Student: Which surface of the target, a bacterial DUF5666 domain-containing protein, does this antibody Fv cover?

Target: MKRLQGVITFKDIGRGTWEFLSKDGQRYEIVGGDESLYQDGQQVTIRGNILKDAMSAGNIGPIFEVQSIED

Starting design: VH: EVQLVESGGGLVQPGGSLRLSCAASGFTVDDWAVHWVRQAPGKGLEWVASILTDADSIYYADSVKGRFTISADTSKNTAYLQMNSLRAEDTAVYYCARIEMNGEGSPWFAYWGQGTLVTVSS VL: DIQMTQSPSSLSASVGDRVTITCRASQSISNNLAWYQQKPGKAPKLLIYSASSLQSGVPSRFSGSRSGTDFTLTISSLQPEDFATYYCQQFYTIPFTFGQGTKVEIK

A model of the two together, with the target as the first chain:
Amino acid sequence: MKRLQGVITFKDIGRGTWEFLSKDGQRYEIVGGDESLYQDGQQVTIRGNILKDAMSAGNIGPIFEVQSIED
Amino acid sequence: EVQLVESGGGLVQPGGSLRLSCAASGFTVDDWAVHWVRQAPGKGLEWVASILTDADSIYYADSVKGRFTISADTSKNTAYLQMNSLRAEDTAVYYCARIEMNGEGSPWFAYWGQGTLVTVSS
Amino acid sequence: DIQMTQSPSSLSASVGDRVTITCRASQSISNNLAWYQQKPGKAPKLLIYSASSLQSGVPSRFSGSRSGTDFTLTISSLQPEDFATYYCQQFYTIPFTFGQGTKVEIK
Repeated sequence: MKRLQGVITFKDIGRGTWEFLSKDGQRYEIVGGDESLYQDGQQVTIRGNILKDAMSAGNIGPIFEVQSIED
Repeated sequence: EVQLVESGGGLVQPGGSLRLSCAASGFTVDDWAVHWVRQAPGKGLEWVASILTDADSIYYADSVKGRFTISADTSKNTAYLQMNSLRAEDTAVYYCARIEMNGEGSPWFAYWGQGTLVTVSS
Repeated sequence: DIQMTQSPSSLSASVGDRVTITCRASQSISNNLAWYQQKPGKAPKLLIYSASSLQSGVPSRFSGSRSGTDFTLTISSLQPEDFATYYCQQFYTIPFTFGQGTKVEIK
């Protein structure tokens, strides 16, 4: 399970895509997690897994499946 | 105040090894990635490697893959760049740097160290 | 990898001149571009982030703009302390890449 800190933004690409910019500089599309996560500009710490065989429809980067939000 | 201090540069022969250190203060290296950026004399800037231990994230430029190893020691709040099989084209000032980011998801290198010179010469 | 093509490689201008430096990305990077100033023997200093946002403490004579994959740094009235080399850098994807630099000389 991977821990990422960063900022969530909404990208109006396709059906709408949620992007996460990690403090390591890598961009992810994020999926899963509680609805409270999905706020444009929110800075959060998330835990989850990279879906290595899936690619973002918006070509953002790897997909990160969120399992929990850390306070 | 965020500060980054490089050390460990020097003169080394081709094929040799050298370890650079980046001591951080004002943040912890498990919280923000440390990036290495180099600049050959009279040339432009090249990103080299980055590490963020809490994210288990390590990245390398193709020019150094297999020869350089980046690591961090959180107890000393220090990142390291182990440089092996050094070549003349590795001659550069090596900076360590840290990003900032905004709520629009846009990052930039906000903080830079002073740099440490590595010279690879016969 | 995203290539950043910066022009010109050098220029000379007088104090008070308007100076323009351009940078082209090899693909779309949205607004993920920064501009840095570097003086001899010093680390780069951030001027502009997110293509057009002015960093705190940077004089307002510096500005940045974007048109598609073309990015421009403008110095509206060149000052003697603006003698330096300027770099653009994309932050869209790893590996992060820089333009080759523009040396600005003041006559």

Tutor: It covers several strands and the loop formed by K23 and D24. The heavy chain, HC, surrounds that loop and reaches K2, R3, V7 and L21. The light chain, LC, meets G25, Q26 and R27. Binder residues carry HC or LC, target residues have no prefix, and numbering is sequential along each chain. All structures and binding effects here are computed, not measured.

Student: Each trial is compared with the parent, the best design so far. What does the swap HC M101S do in CDR-H3?

Tutor: It is predicted to weaken binding greatly. Methionine rests against V7, L21 and K23, whereas the serine variant cannot be placed reliably. Serine is probably too short and polar to cover this largely nonpolar patch.

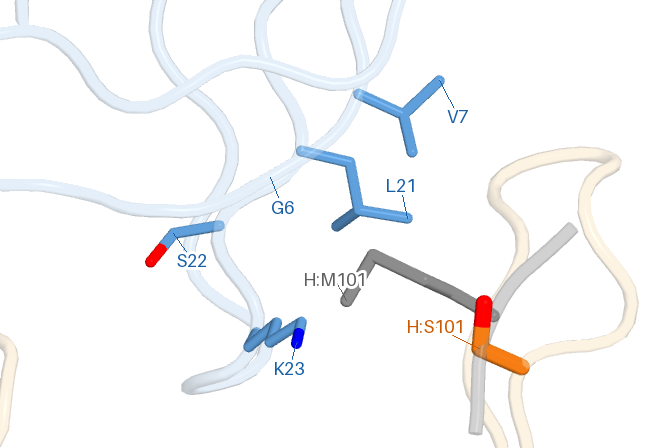
HC M101S beside V7, L21 and K23, with the old side chain gray, the new one orange and target residues blue. These views use one predicted model apiece and draw its polar contacts as dashes; the description keeps to bonds found in a majority of the models.

Student: What about HC G103W, in the same loop?

Tutor: Predicted binding is essentially unchanged, so the parent stays. Glycine only grazes V7, T9 and G41. Tryptophan reaches Q43, but HC D31 loses its hydrogen bond to Q5, perhaps cancelling the gain.

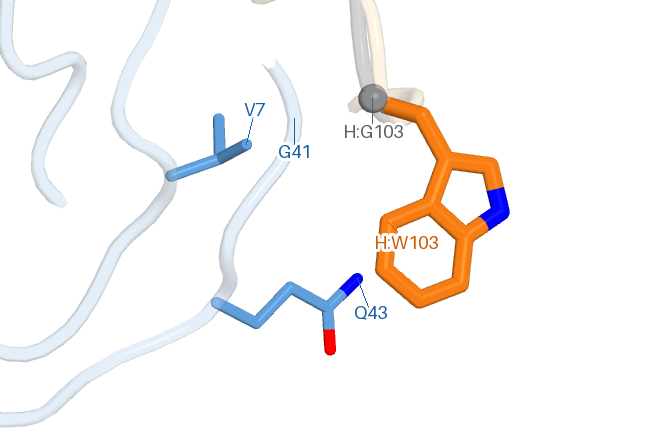
HC G103W with V7, G41 and Q43.

Student: And HC G103L?

Tutor: It comes out ahead in the prediction and becomes the parent. Leucine also lies against Q43, and may supply that contact while being easier to accommodate than tryptophan.

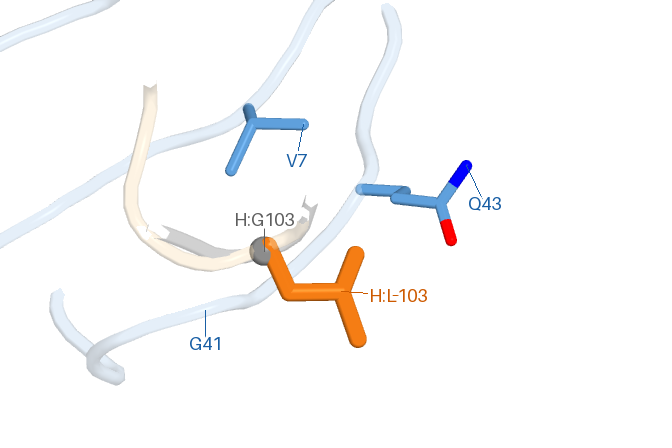
HC G103L with V7, G41 and Q43.

Student: How does HC G105N fare, further along CDR-H3?

Tutor: Predicted binding is far weaker. The glycine backbone hydrogen-bonds to R27, while asparagine leaves the complex without a trustworthy arrangement. A side chain may crowd the site or distort the loop.

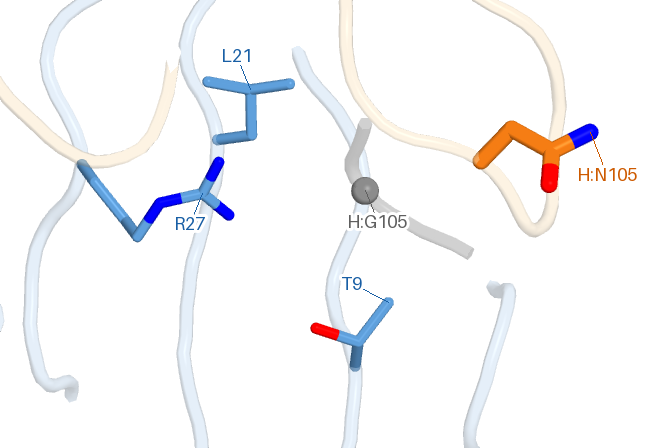
HC G105N, laid onto the parent's pose, near T9, L21 and R27.

Student: What happens with HC D31Y in CDR-H1?

Tutor: The calculation disfavors it. In the current parent, aspartate forms a salt bridge with K23. Tyrosine leans on K23 and bonds to it through its own backbone, while HC D56 loses a backbone hydrogen bond to K2. The new contacts apparently cannot replace the charge pair.

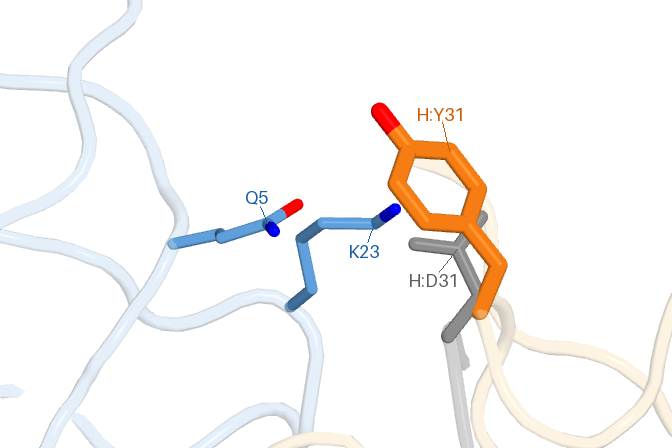
HC D31Y beside Q5 and K23.

Student: And HC D31Q?

Tutor: This too is predicted to impair binding. Glutamine is polar but neutral and only brushes K23, which again suggests that the charge matters.

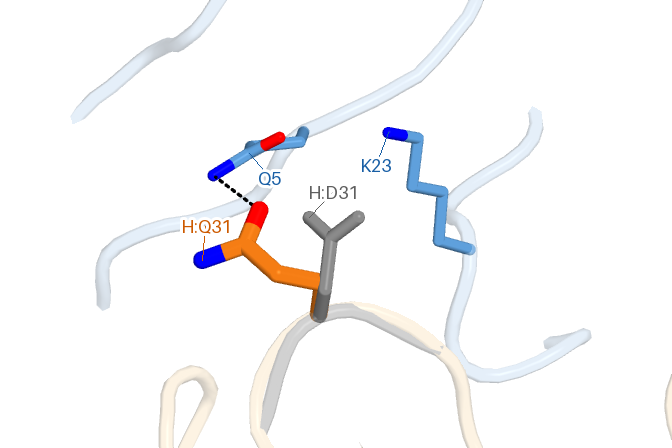
HC D31Q beside Q5 and K23.

Student: Back in CDR-H3, what does HC E104N do?

Tutor: It falls far behind in the prediction. The glutamate backbone hydrogen-bonds to K11, but asparagine keeps no lasting contact, and the bond from HC A55 to K2 also goes. Since both are backbone contacts, the swap may alter the loop's shape and the binder's seating.

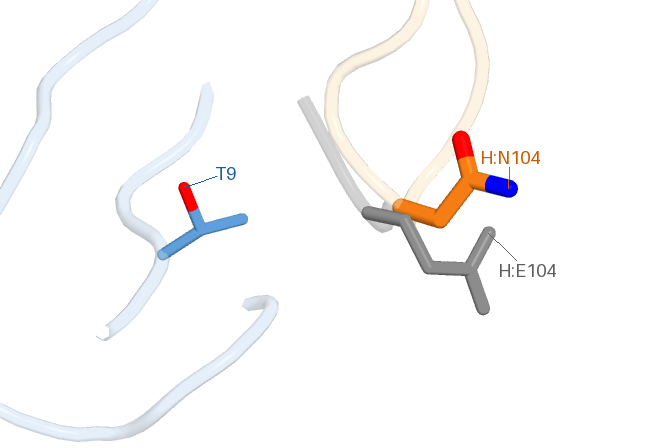
HC E104N near T9.

Student: How about LC I94T in CDR-L3?

Tutor: It is strongly disfavored by the calculation. Threonine trades isoleucine's packing against Q26 for a hydrogen bond. LC Y92 gains contact with N59, but HC S57 loses a bond to K2 and HC Y59 lets go of D24. Nonpolar bulk seems to serve better here than an added polar contact.

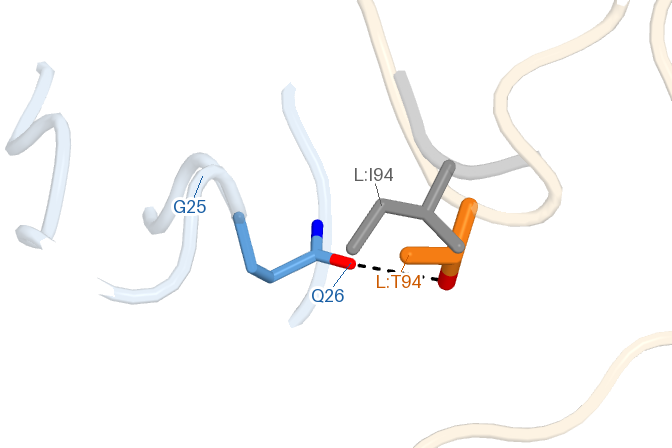
LC I94T beside G25 and Q26.

Student: What comes of HC D54Y in CDR-H2?

Tutor: Binding is predicted to weaken sharply. Aspartate makes a salt bridge with R3, and the tyrosine variant has no dependable placement. Lost charge, added bulk or both could be responsible.

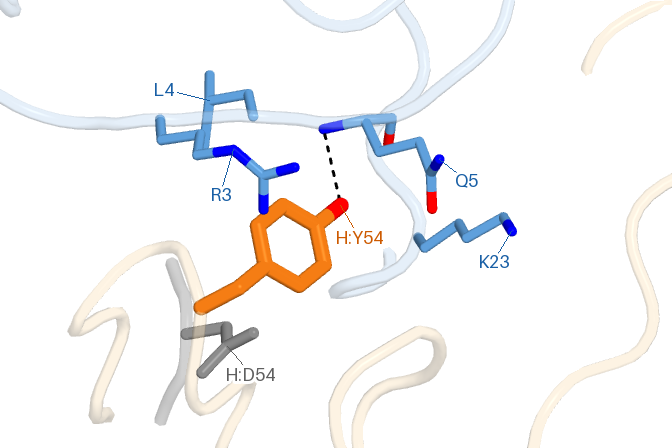
HC D54Y with R3, L4, Q5 and K23.

Student: And next door, HC A55V?

Tutor: Predicted binding is much weaker. Alanine's backbone hydrogen bond to K2 gives way to valine resting on R3, while HC S57 loses its bond to K2 and HC Y59 its hold on D24. The branched side chain may push this loop out of position.

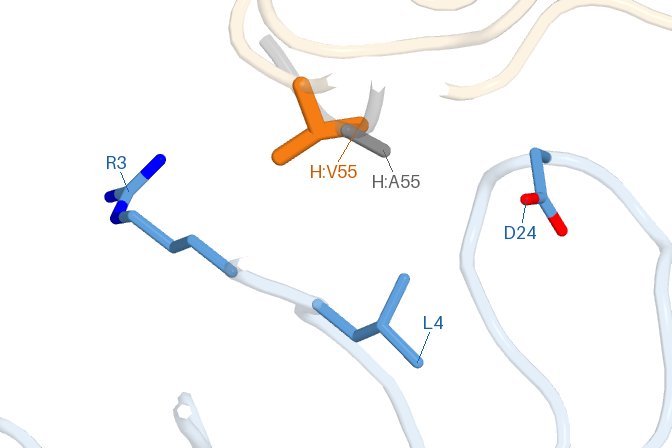
HC A55V with R3, L4 and D24.

Student: What does HC E104D do?

Tutor: It is predicted to impair binding severely. The backbone bond to K11 cannot be assessed, because the variant's placement is uncertain. Charge alone appears insufficient: aspartate and asparagine are both shorter than glutamate, so length may matter, though the contacts do not show why.

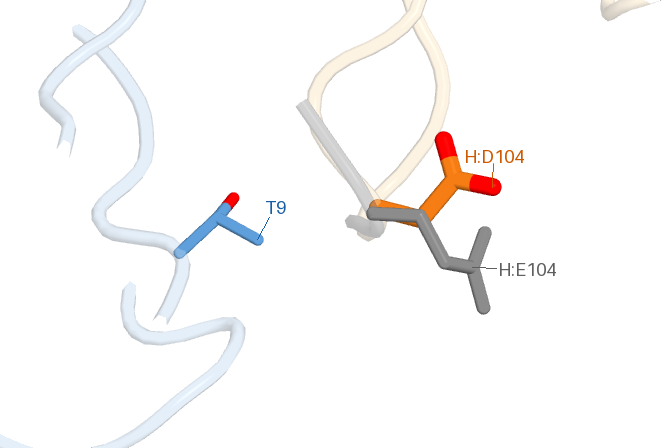
HC E104D near T9.

Student: And HC G105S?

Tutor: The calculation heavily disfavors it. As with asparagine, no convincing complex emerges. Even a small side chain seems incompatible with the shape that brings this backbone to R27.

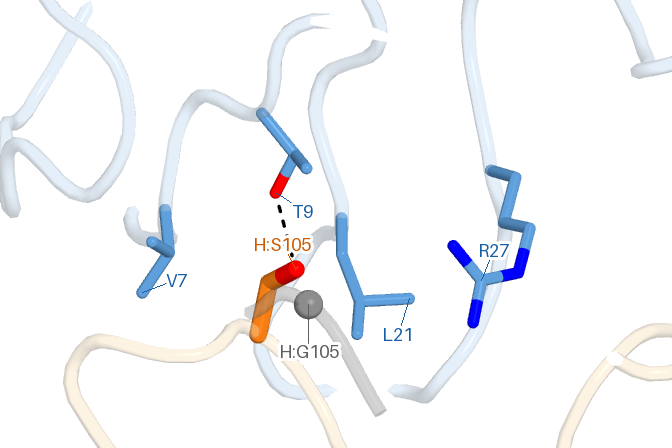
HC G105S with V7, T9, L21 and R27.

Student: What about LC S30Y in CDR-L1?

Tutor: It comes out behind in the prediction. Serine has no consistent contact, whereas tyrosine reaches K11 and I13. That added packing does not explain the result.

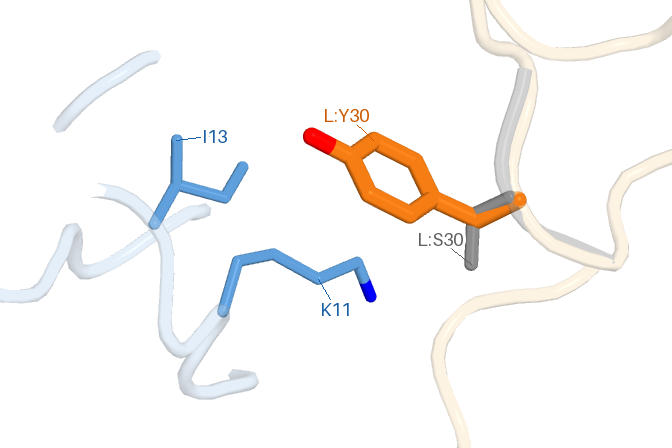
LC S30Y beside K11 and I13.

Student: How does HC D31E compare with the parent?

Tutor: It is predicted to strengthen binding, and joins HC G103L in the new parent. Like aspartate, glutamate forms a salt bridge with K23, which tyrosine and glutamine cannot. Its extra carbon may let the charges meet more comfortably.

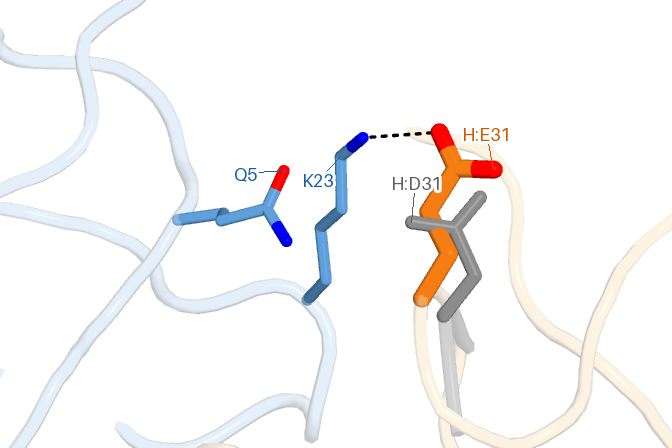
HC D31E beside Q5 and K23.

Student: What does LC Y92E do in CDR-L3?

Tutor: The calculation favors it, so it is carried forward. The backbone bond to R27 survives, though the ring's packing is gone. HC A33 and HC H35 gain hydrogen bonds to the backbones of K23 and D24, respectively. HC Y59 leaves D24 and bonds to Q26, and HC S57 loses its packing against D24. The benefit may come from this rearrangement, or from negative charge near R27.

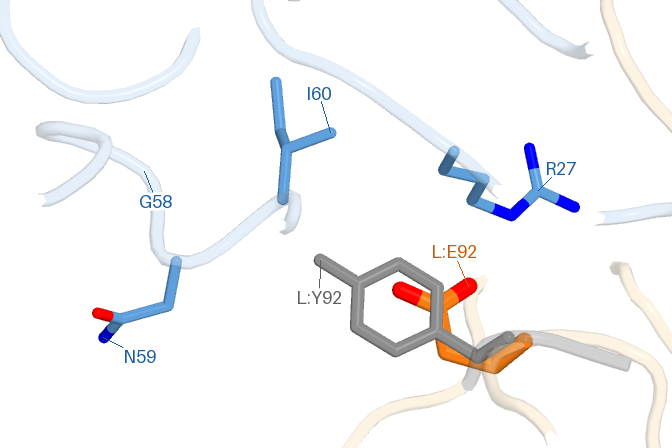
LC Y92E with R27, G58, N59 and I60.

Student: And HC L52V in CDR-H2?

Tutor: Predicted binding is far weaker. Leucine spans K23 and D24, but valine reaches only D24. HC S57 gains contacts with K2 and D24, yet HC H35 and HC Y59 lose their new bonds. Leucine's length probably helps seat the target loop.

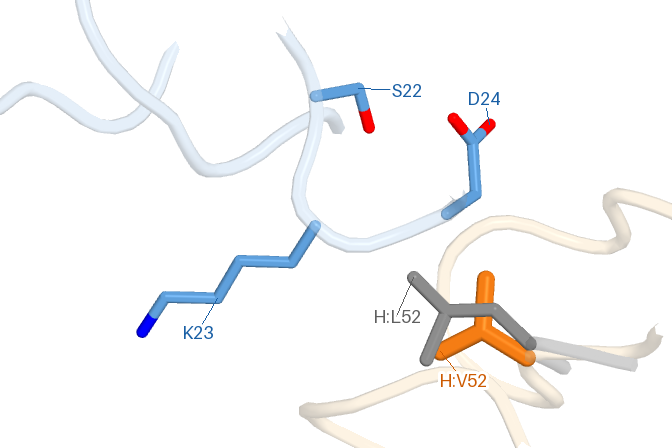
HC L52V beside S22, K23 and D24.

Student: What happens with HC I99N in CDR-H3?

Tutor: It lands far behind in the prediction. Isoleucine sits against K23 and D24, while asparagine bonds to the K23 backbone. HC Y59 returns from Q26 to D24, and the bonds from HC A33 and HC H35 vanish. As at LC I94, a hydrogen bond seems a poor exchange for nonpolar packing.

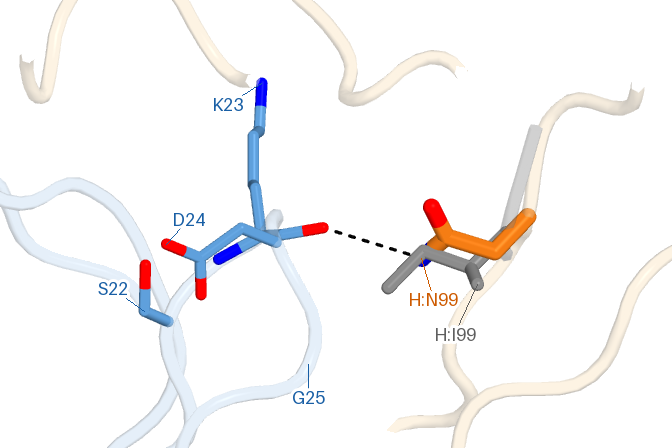
HC I99N with S22, K23, D24 and G25.

Student: And HC S106G, in that same loop?

Tutor: It is predicted to impair binding greatly. Serine only skims L21 and R27, and glycine adds a backbone bond to R27, with further contacts appearing at D24, Y28 and G41. However, HC M101 leaves V7, and HC H35 and HC Y59 lose their bonds to D24 and Q26. A second consecutive glycine may make the loop too flexible.

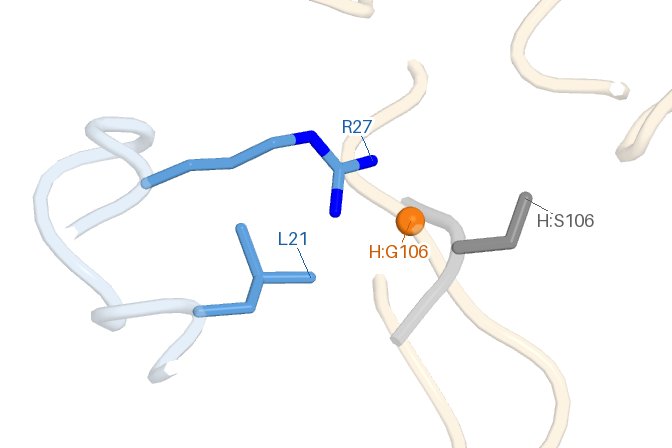
HC S106G beside L21 and R27.

Student: Which design is best overall?

Tutor: The one carrying HC D31E + HC G103L + LC Y92E, whose predicted binding is far stronger than the starting design's, with a confidently modelled interface.

Final design: VH: EVQLVESGGGLVQPGGSLRLSCAASGFTVDEWAVHWVRQAPGKGLEWVASILTDADSIYYADSVKGRFTISADTSKNTAYLQMNSLRAEDTAVYYCARIEMNLEGSPWFAYWGQGTLVTVSS VL: DIQMTQSPSSLSASVGDRVTITCRASQSISNNLAWYQQKPGKAPKLLIYSASSLQSGVPSRFSGSRSGTDFTLTISSLQPEDFATYYCQQFETIPFTFGQGTKVEIK

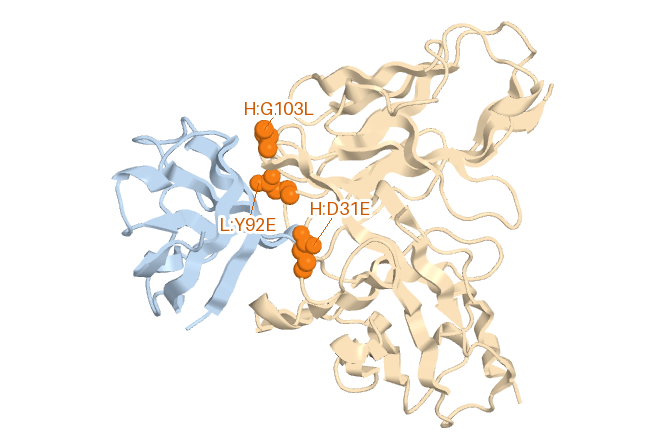
The final complex, with the target pale blue, the binder pale orange and the side chains from HC D31E + HC G103L + LC Y92E as orange spheres.

Student: So what does this target want from a binder?

Tutor: The predictions favor acidic partners for its basic residues: HC E31 with K23, HC D54 with R3, and LC E92 near R27, where the modelled bond comes from the backbone. They also favor nonpolar side chains of suitable reach: HC L52 and HC I99 against K23 and D24, HC M101 across V7 and L21, HC L103 on Q43, and LC I94 on Q26.

Where loop shape seems to matter, they favor keeping a small HC A55, the full length of HC E104, glycine at HC G105 and serine at HC S106. They disfavor neutralizing the salt bridges, shortening the packing side chains or making them polar, and adding a ring at LC S30. A new contact tends not to pay when it costs established ones around K2, K23 and D24.